Target, a bacterial PEGA domain-containing protein: MSLRPQRFARRALVASLLAFAAACTHGAGRAAVSLRLVRKRGAPRDAGVWIDEEYIGPLSYVAARGVRLPVGKHRITVRKAGYFPWDRMVEADREPIVLDVTLDPIPD

Starting antibody Fv: VH: EVKLEESGGGLVQPGGSMKLSCAASGFFFDVQLMDWVRQSPEKGLEWVAEIQSKKDGYATNYAESVKGRFTISRDDSRSVVYLQMNNLKPEDTGIYYCTGAYLDYWGQGTTLTVSS VL: DIVLTQSPASLAVSLGQRATISCRASESLLEGGRNWLNWFQQKAGQPPKFLIYAASNLDSGVPARFSGSGSGTDFSLIIHPVEEDDTAVYFCQQEASYNGTFGGGTKLEIK

Structure prediction before any mutation:
């Protein structure tokens, strides 16, 4: 059993779809939790989003589509040059996760 | 794919009322701030109203030109945002766009004409 | 309300040349180390689309021939080289206040 989300973005999407289709005995769809990032005022639209060190996409794209996280702990990082990194540790269990994303610019 | 589809525009006499609707899909509507923005040849693009998500208490804000006459509301179960417009004036004429997520998403617009 | 004044109102530019569009704000848009000025592109029959945020950052998928500059009250959108697909109206928009006022627009035509 791998607890590491290798190629998380691609594996998570494929695993979520397969889990819904294939997981009759393991609680289909219940092995993944919806992560919803909310881009707040001033958060850079093209800030990069990483989950467990794997690049997912720009913030505007990820916020629109959401991400399905396997059950367990995950590190969510949002970064853009000129801003302090935004980092959160989350526990994906049963409830959807909603996180407001704000980035603070680094003073010149 | 994010889609915003406005409806309910048309011709109305001054002093009349109209309600616009905007059906949303392809994103998590219930957690997003939603807005109305209008456009006319005379005034260009003009922000009209916003409504915050449930998480932020459905707080609303309005442009001074429409305050007291317009009401923005939302139905999260249907993923629809509304604009109730009362006591309409000729200067309210324009294309009304539904927008979301701090202007990230735009619909195609619905046209309101207020004419005697 | 923060007033945004764009100039020129319209502009005709030869294919491959440089277009420069100005936006001047009635108050500084620099707050918290950030210039709260965006640029939108609106092609005929379409809603506006994001082009540049925070004065100088290109939105995803925007060609590198677009650039934004400026700070405080004076901002510019530069398109170089201009291509036929750039025929549109360009709007600046501020986010320094919640009511998000827009500039009057600049119509760009390709000669």

The site centers on the target's basic stretch from R36 to R45. Binder residues carry H: (heavy) or L: (light), target residues have no prefix, and numbering is sequential along each chain. At the start, H:V31 rests against V38 and V98, H:D56 pairs with K40, H:K55 pairs with D100, and L:F50 lies against R45. All structures and outcomes here are computed, not measured.

Mutant 1 is L:G33N, at a CDR-L1 glycine with no persistent target contact. With this replacement, the modelled complex appears more stable than the starting one. The asparagine hydrogen-bonds to D108 and the I106 backbone and lies against P107 and D108, probably giving the loop a hold on the target's C-terminal end. It is kept.

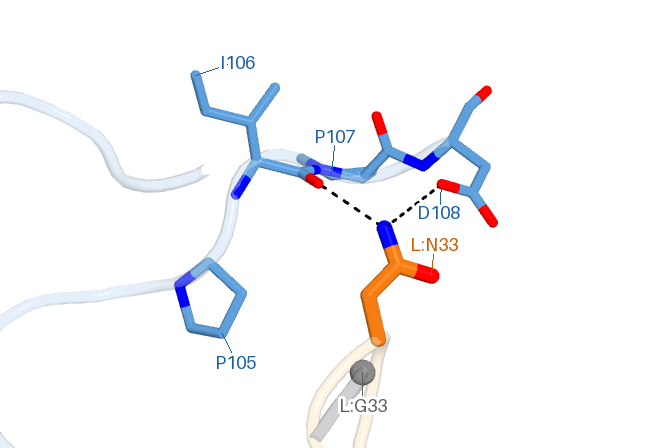
L:G33N beside P105, I106, P107 and D108, with the old side chain gray, the new one orange and target residues blue. Here and below, any dashes link polar atoms that lie close in one sampled model; the text counts only contacts that most of the models share.

Mutant 2, H:Y58S, shrinks a CDR-H2 tyrosine that makes no lasting contact with the target. The binder is predicted to be tighter than the best design so far, and the serine stays. It makes no lasting contact either, but L:R34 trades its hydrogen bond to Y83 for one to the L103 backbone and settles against P105. The benefit is presumably indirect.

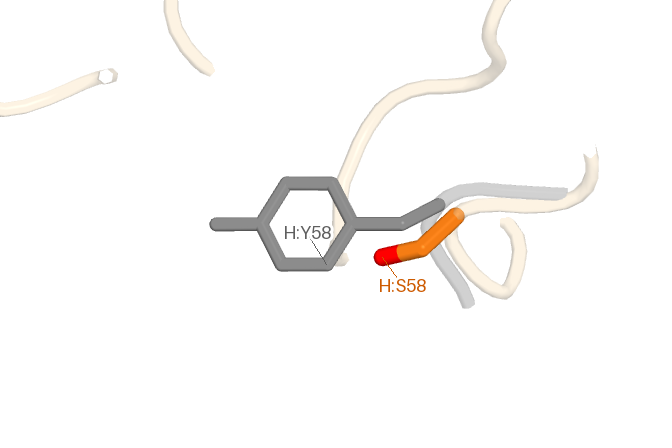
H:Y58S, with the old binder laid onto the new pose and no target residue near enough to draw.

Mutant 3, L:D59K, reverses the charge of a CDR-L2 aspartate that lies against R45 and forms a salt bridge with it. Predicted binding drops sharply. The mutant cannot be placed reliably on the target, plausibly because attraction to R45 turns into repulsion. L:D59 stays.

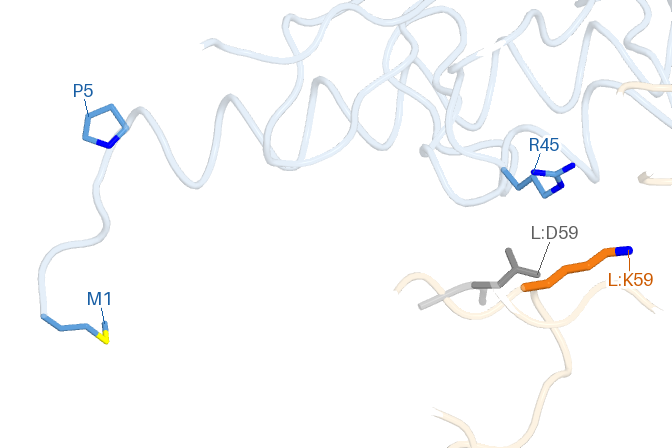
L:D59K with target M1, P5 and R45.

Mutant 4 is H:Y102N in CDR-H3, where the tyrosine leans on K40 and R41. The replacement makes computed binding weaker and is dropped. Asparagine hydrogen-bonds to the R39 backbone but gives up that packing, and L:R34 loses its bond to L103. A small polar group seems a poor exchange for a ring against long basic side chains.

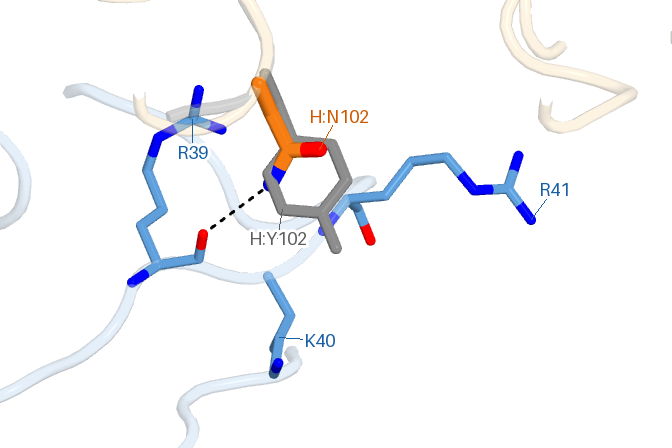
H:Y102N with target R39, K40 and R41.

Mutant 5, L:G32K, replaces a CDR-L1 glycine that has no regular partner on the target. The modelled complex appears more stable than the best design so far, so the lysine is carried forward. It only grazes P105, and L:N33 loses its bond to I106. These contacts do not explain the gain.

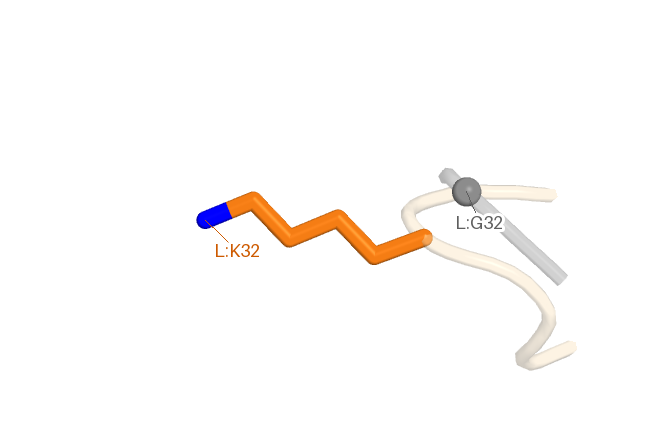
L:G32K, with no target residue close enough to show.

Mutant 6 is L:A96K in CDR-L3, where the alanine now just brushes R41. The prediction is a tighter binder, and the replacement is kept. The lysine's backbone hydrogen-bonds to R41, as the alanine's did at the start, and neighboring L:E95 packs against that arginine. Better seating of the loop may matter more here than the added charge.

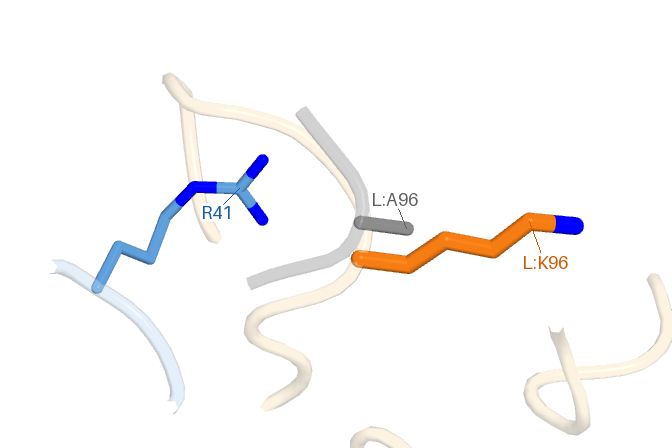
L:A96K with target R41.

Mutant 7, H:D104W, replaces the CDR-H3 aspartate that forms salt bridges with R39 and R45. Computed binding falls far below the best design so far, and no dependable bound arrangement emerges. A bulky neutral ring cannot balance the arginines and may also crowd them. The aspartate remains.

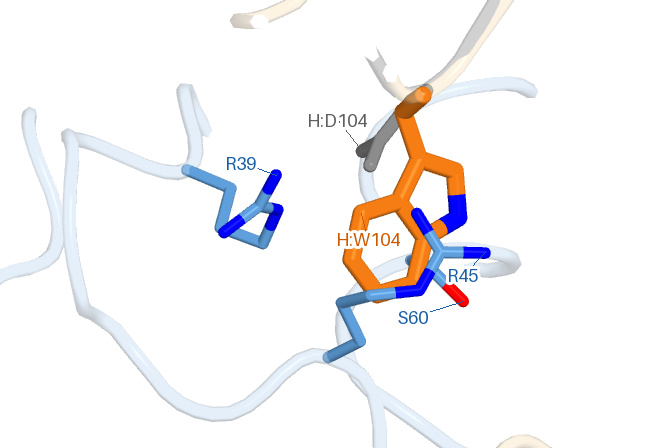
H:D104W laid onto the earlier design's pose, with target R39, R45 and S60.

Mutant 8, H:Y102F, removes the hydroxyl from a tyrosine that now lies along R39, K40 and R41 and bonds to R39 through its own backbone. This weakens predicted binding. Phenylalanine keeps K40 and R41 but loses R39, while L:R34 switches from L103 back to Y83. Taken with H:Y102N, this suggests that both ring and hydroxyl contribute. Tyrosine stays.

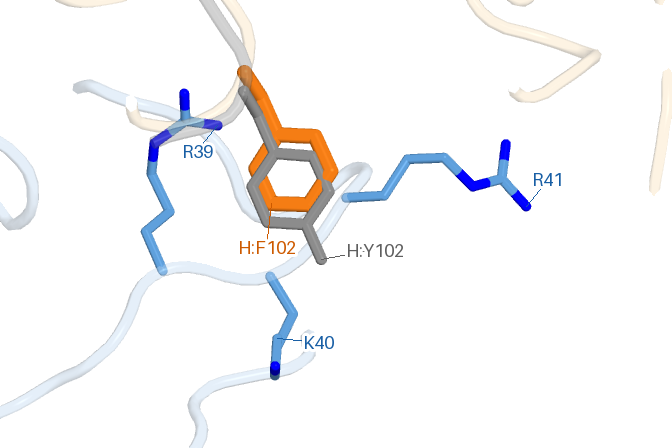
H:Y102F with target R39, K40 and R41.

Mutant 9 is H:D30T in CDR-H1, whose aspartate, initially salt-bridged to R36, now only skims it. Carrying threonine, the modelled complex appears much less stable, and the mutant is discarded. Threonine finds no lasting partner, H:Y102 loses its packing against R39, and L:R34 loses its bond to the G42 backbone. Negative charge near R36 may matter even without close contact.

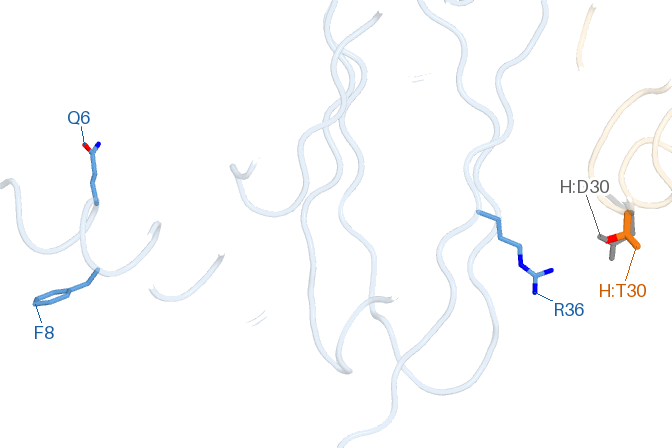
H:D30T with target Q6, F8 and R36.

Mutant 10, H:D30L, puts a hydrophobic side chain in place of the same aspartate at the edge of R36. The binder is predicted to be far looser than the best design so far. Leucine holds no contact, although H:Y105 gains one with A64. Since polar and nonpolar replacements both fare badly, the lost charge is the likeliest shared cause. H:D30 is retained.

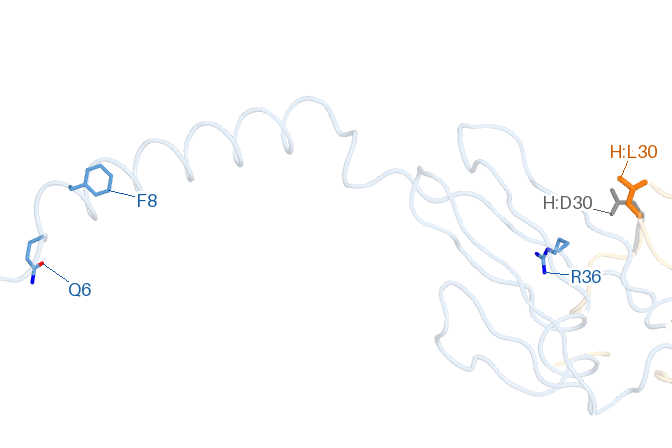
H:D30L with target Q6, F8 and R36.

Mutant 11, L:S60T, adds a methyl group to a CDR-L2 serine in marginal contact with D46. Predicted binding is about level. Threonine touches D46 just as lightly, so the methyl apparently adds little, and it is not adopted.

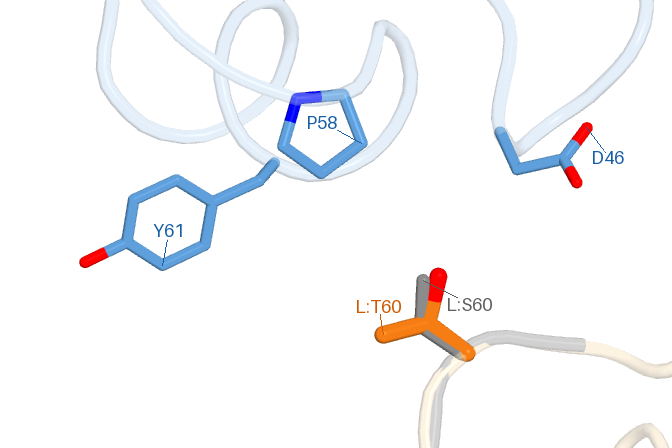
L:S60T with target D46, P58 and Y61.

Mutant 12 is H:K54R, at a CDR-H2 lysine without a sustained target contact. The replacement makes essentially no difference to computed binding. Arginine preserves the charge and likewise finds no partner, which probably accounts for the tie. Lysine stays.

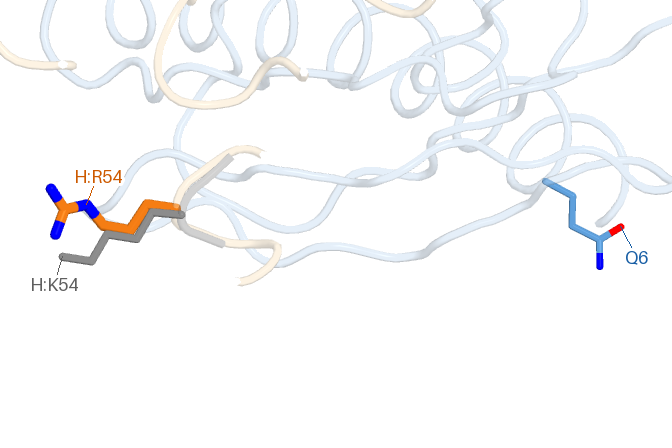
H:K54R with target Q6.

Mutant 13, H:F28D, replaces a CDR-H1 ring nestled against R36, R65 and G66. The modelled complex appears far less stable than the best design so far. Aspartate forms a salt bridge with R36 but loses R65 and G66. Elsewhere, H:F27 meets A64 and H:D104 packs against R45, while H:Y102 stops packing against R39. The new charge pair seemingly cannot replace the ring's broad coverage, and H:F28 remains.

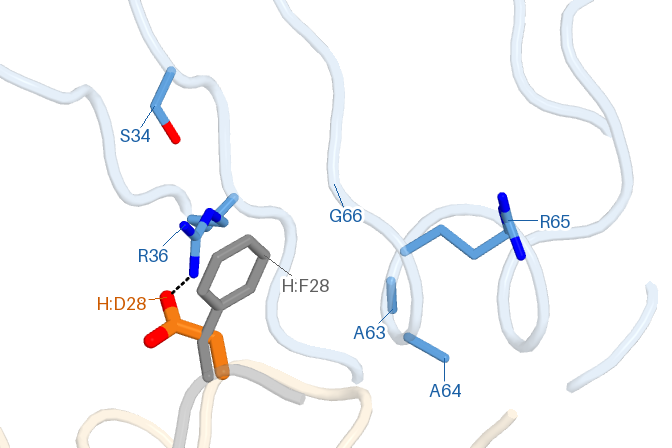
H:F28D with target S34, R36, A63, A64, R65 and G66.

Mutant 14 is L:Y53Q, at a framework tyrosine that rests on P44 and D46 and hydrogen-bonds to D46. The binder is predicted to be tighter, and glutamine is carried forward. It hydrogen-bonds to the backbones of A43 and R45 and fits against P44 and R45. H:Y105 gains contact with A64, while L:R34 lets go of G42. The slimmer amide probably matches this target loop's backbone better than the ring does.

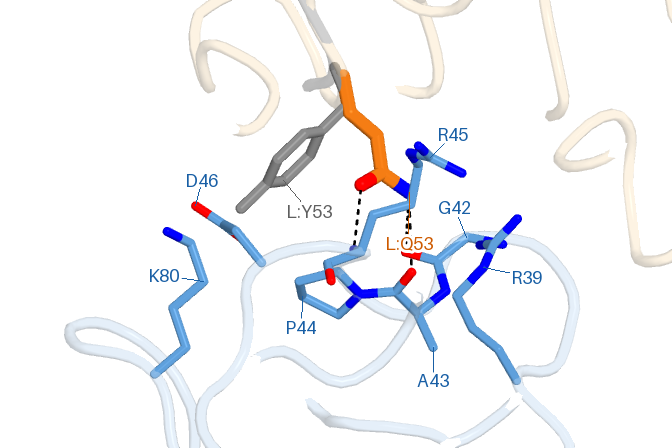
L:Y53Q with target R39, G42 through D46, and K80.

Mutant 15, L:N33G, restores the original glycine where the asparagine now rests only on P107. Computed binding is roughly flat against the best design so far. Glycine merely brushes P105. The asparagine's earlier hydrogen bonds are already gone, which may be why removing it costs so little. L:N33 stays.

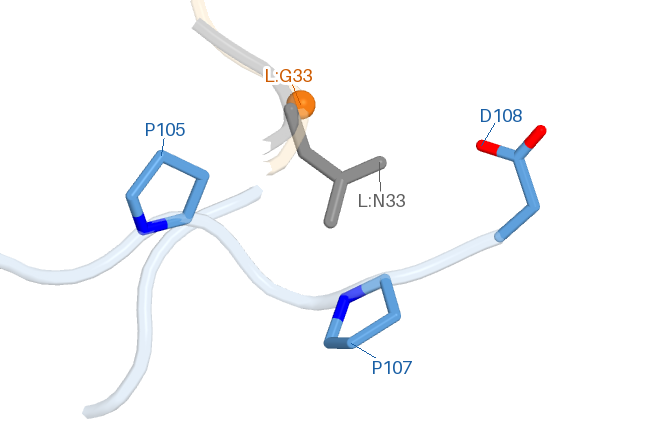
L:N33G with target P105, P107 and D108.

Mutant 16, L:W36Y, puts a smaller aromatic in place of the CDR-L1 tryptophan covering R41 and G42. This leaves predicted binding about the same. Tyrosine keeps only G42, L:N33 shifts from P107 to the I106 backbone, and L:R34 moves from L103 to G42. Gains and losses may cancel, and tryptophan is retained.

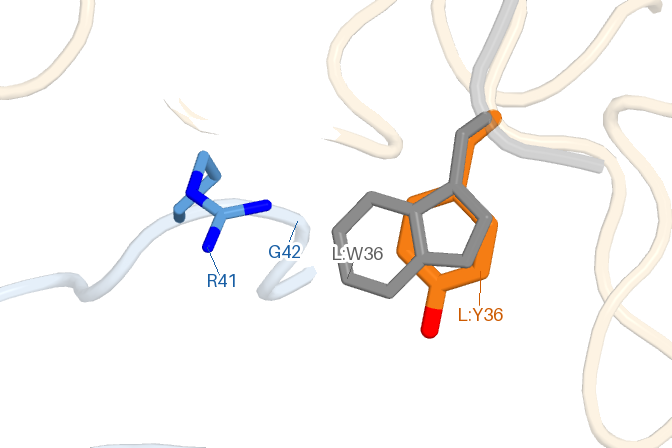
L:W36Y with target R41 and G42.

The best design overall is mutant 14, combining H:Y58S, L:G32K, L:G33N, L:Y53Q and L:A96K. Its interface is modelled with confidence, and its predicted binding is far better than at the start.

Final sequence: VH: EVKLEESGGGLVQPGGSMKLSCAASGFFFDVQLMDWVRQSPEKGLEWVAEIQSKKDGSATNYAESVKGRFTISRDDSRSVVYLQMNNLKPEDTGIYYCTGAYLDYWGQGTTLTVSS VL: DIVLTQSPASLAVSLGQRATISCRASESLLEKNRNWLNWFQQKAGQPPKFLIQAASNLDSGVPARFSGSGSGTDFSLIIHPVEEDDTAVYFCQQEKSYNGTFGGGTKLEIK

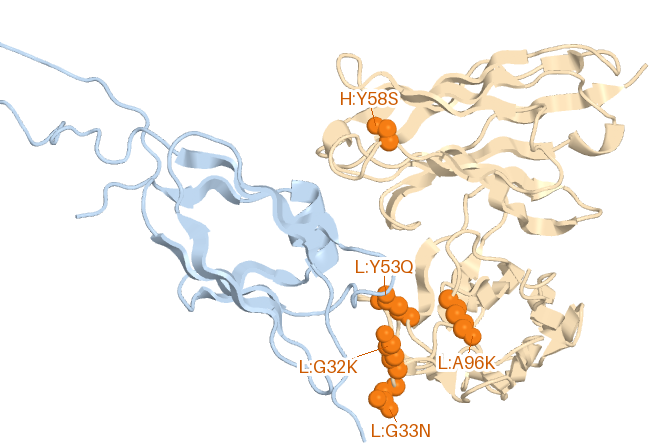
The final complex, with the target pale blue, the binder pale orange and side chains that differ from the start as orange spheres.

Against this target, the predictions favor acidic side chains facing the arginines: H:D104 at R39 and R45, L:D59 at R45, and H:D30 near R36. They also favor aromatic packing, with phenylalanine at H:28 against R36, R65 and G66, and tyrosine at H:102 along R39 to R41. Glutamine suits L:53, where it reaches the A43 and R45 backbones, and lysine suits L:96, whose backbone bonds to R41. Serine at H:58 and lysine at L:32 are favored without a clear structural reason.

Conservative replacements at H:54, L:36 and L:60 appear tolerated, as does glycine at L:33 in the final setting. The predictions argue against removing or reversing the charges that face the arginines, exchanging the H:F28 ring for an acid, and stripping the ring or hydroxyl from H:Y102.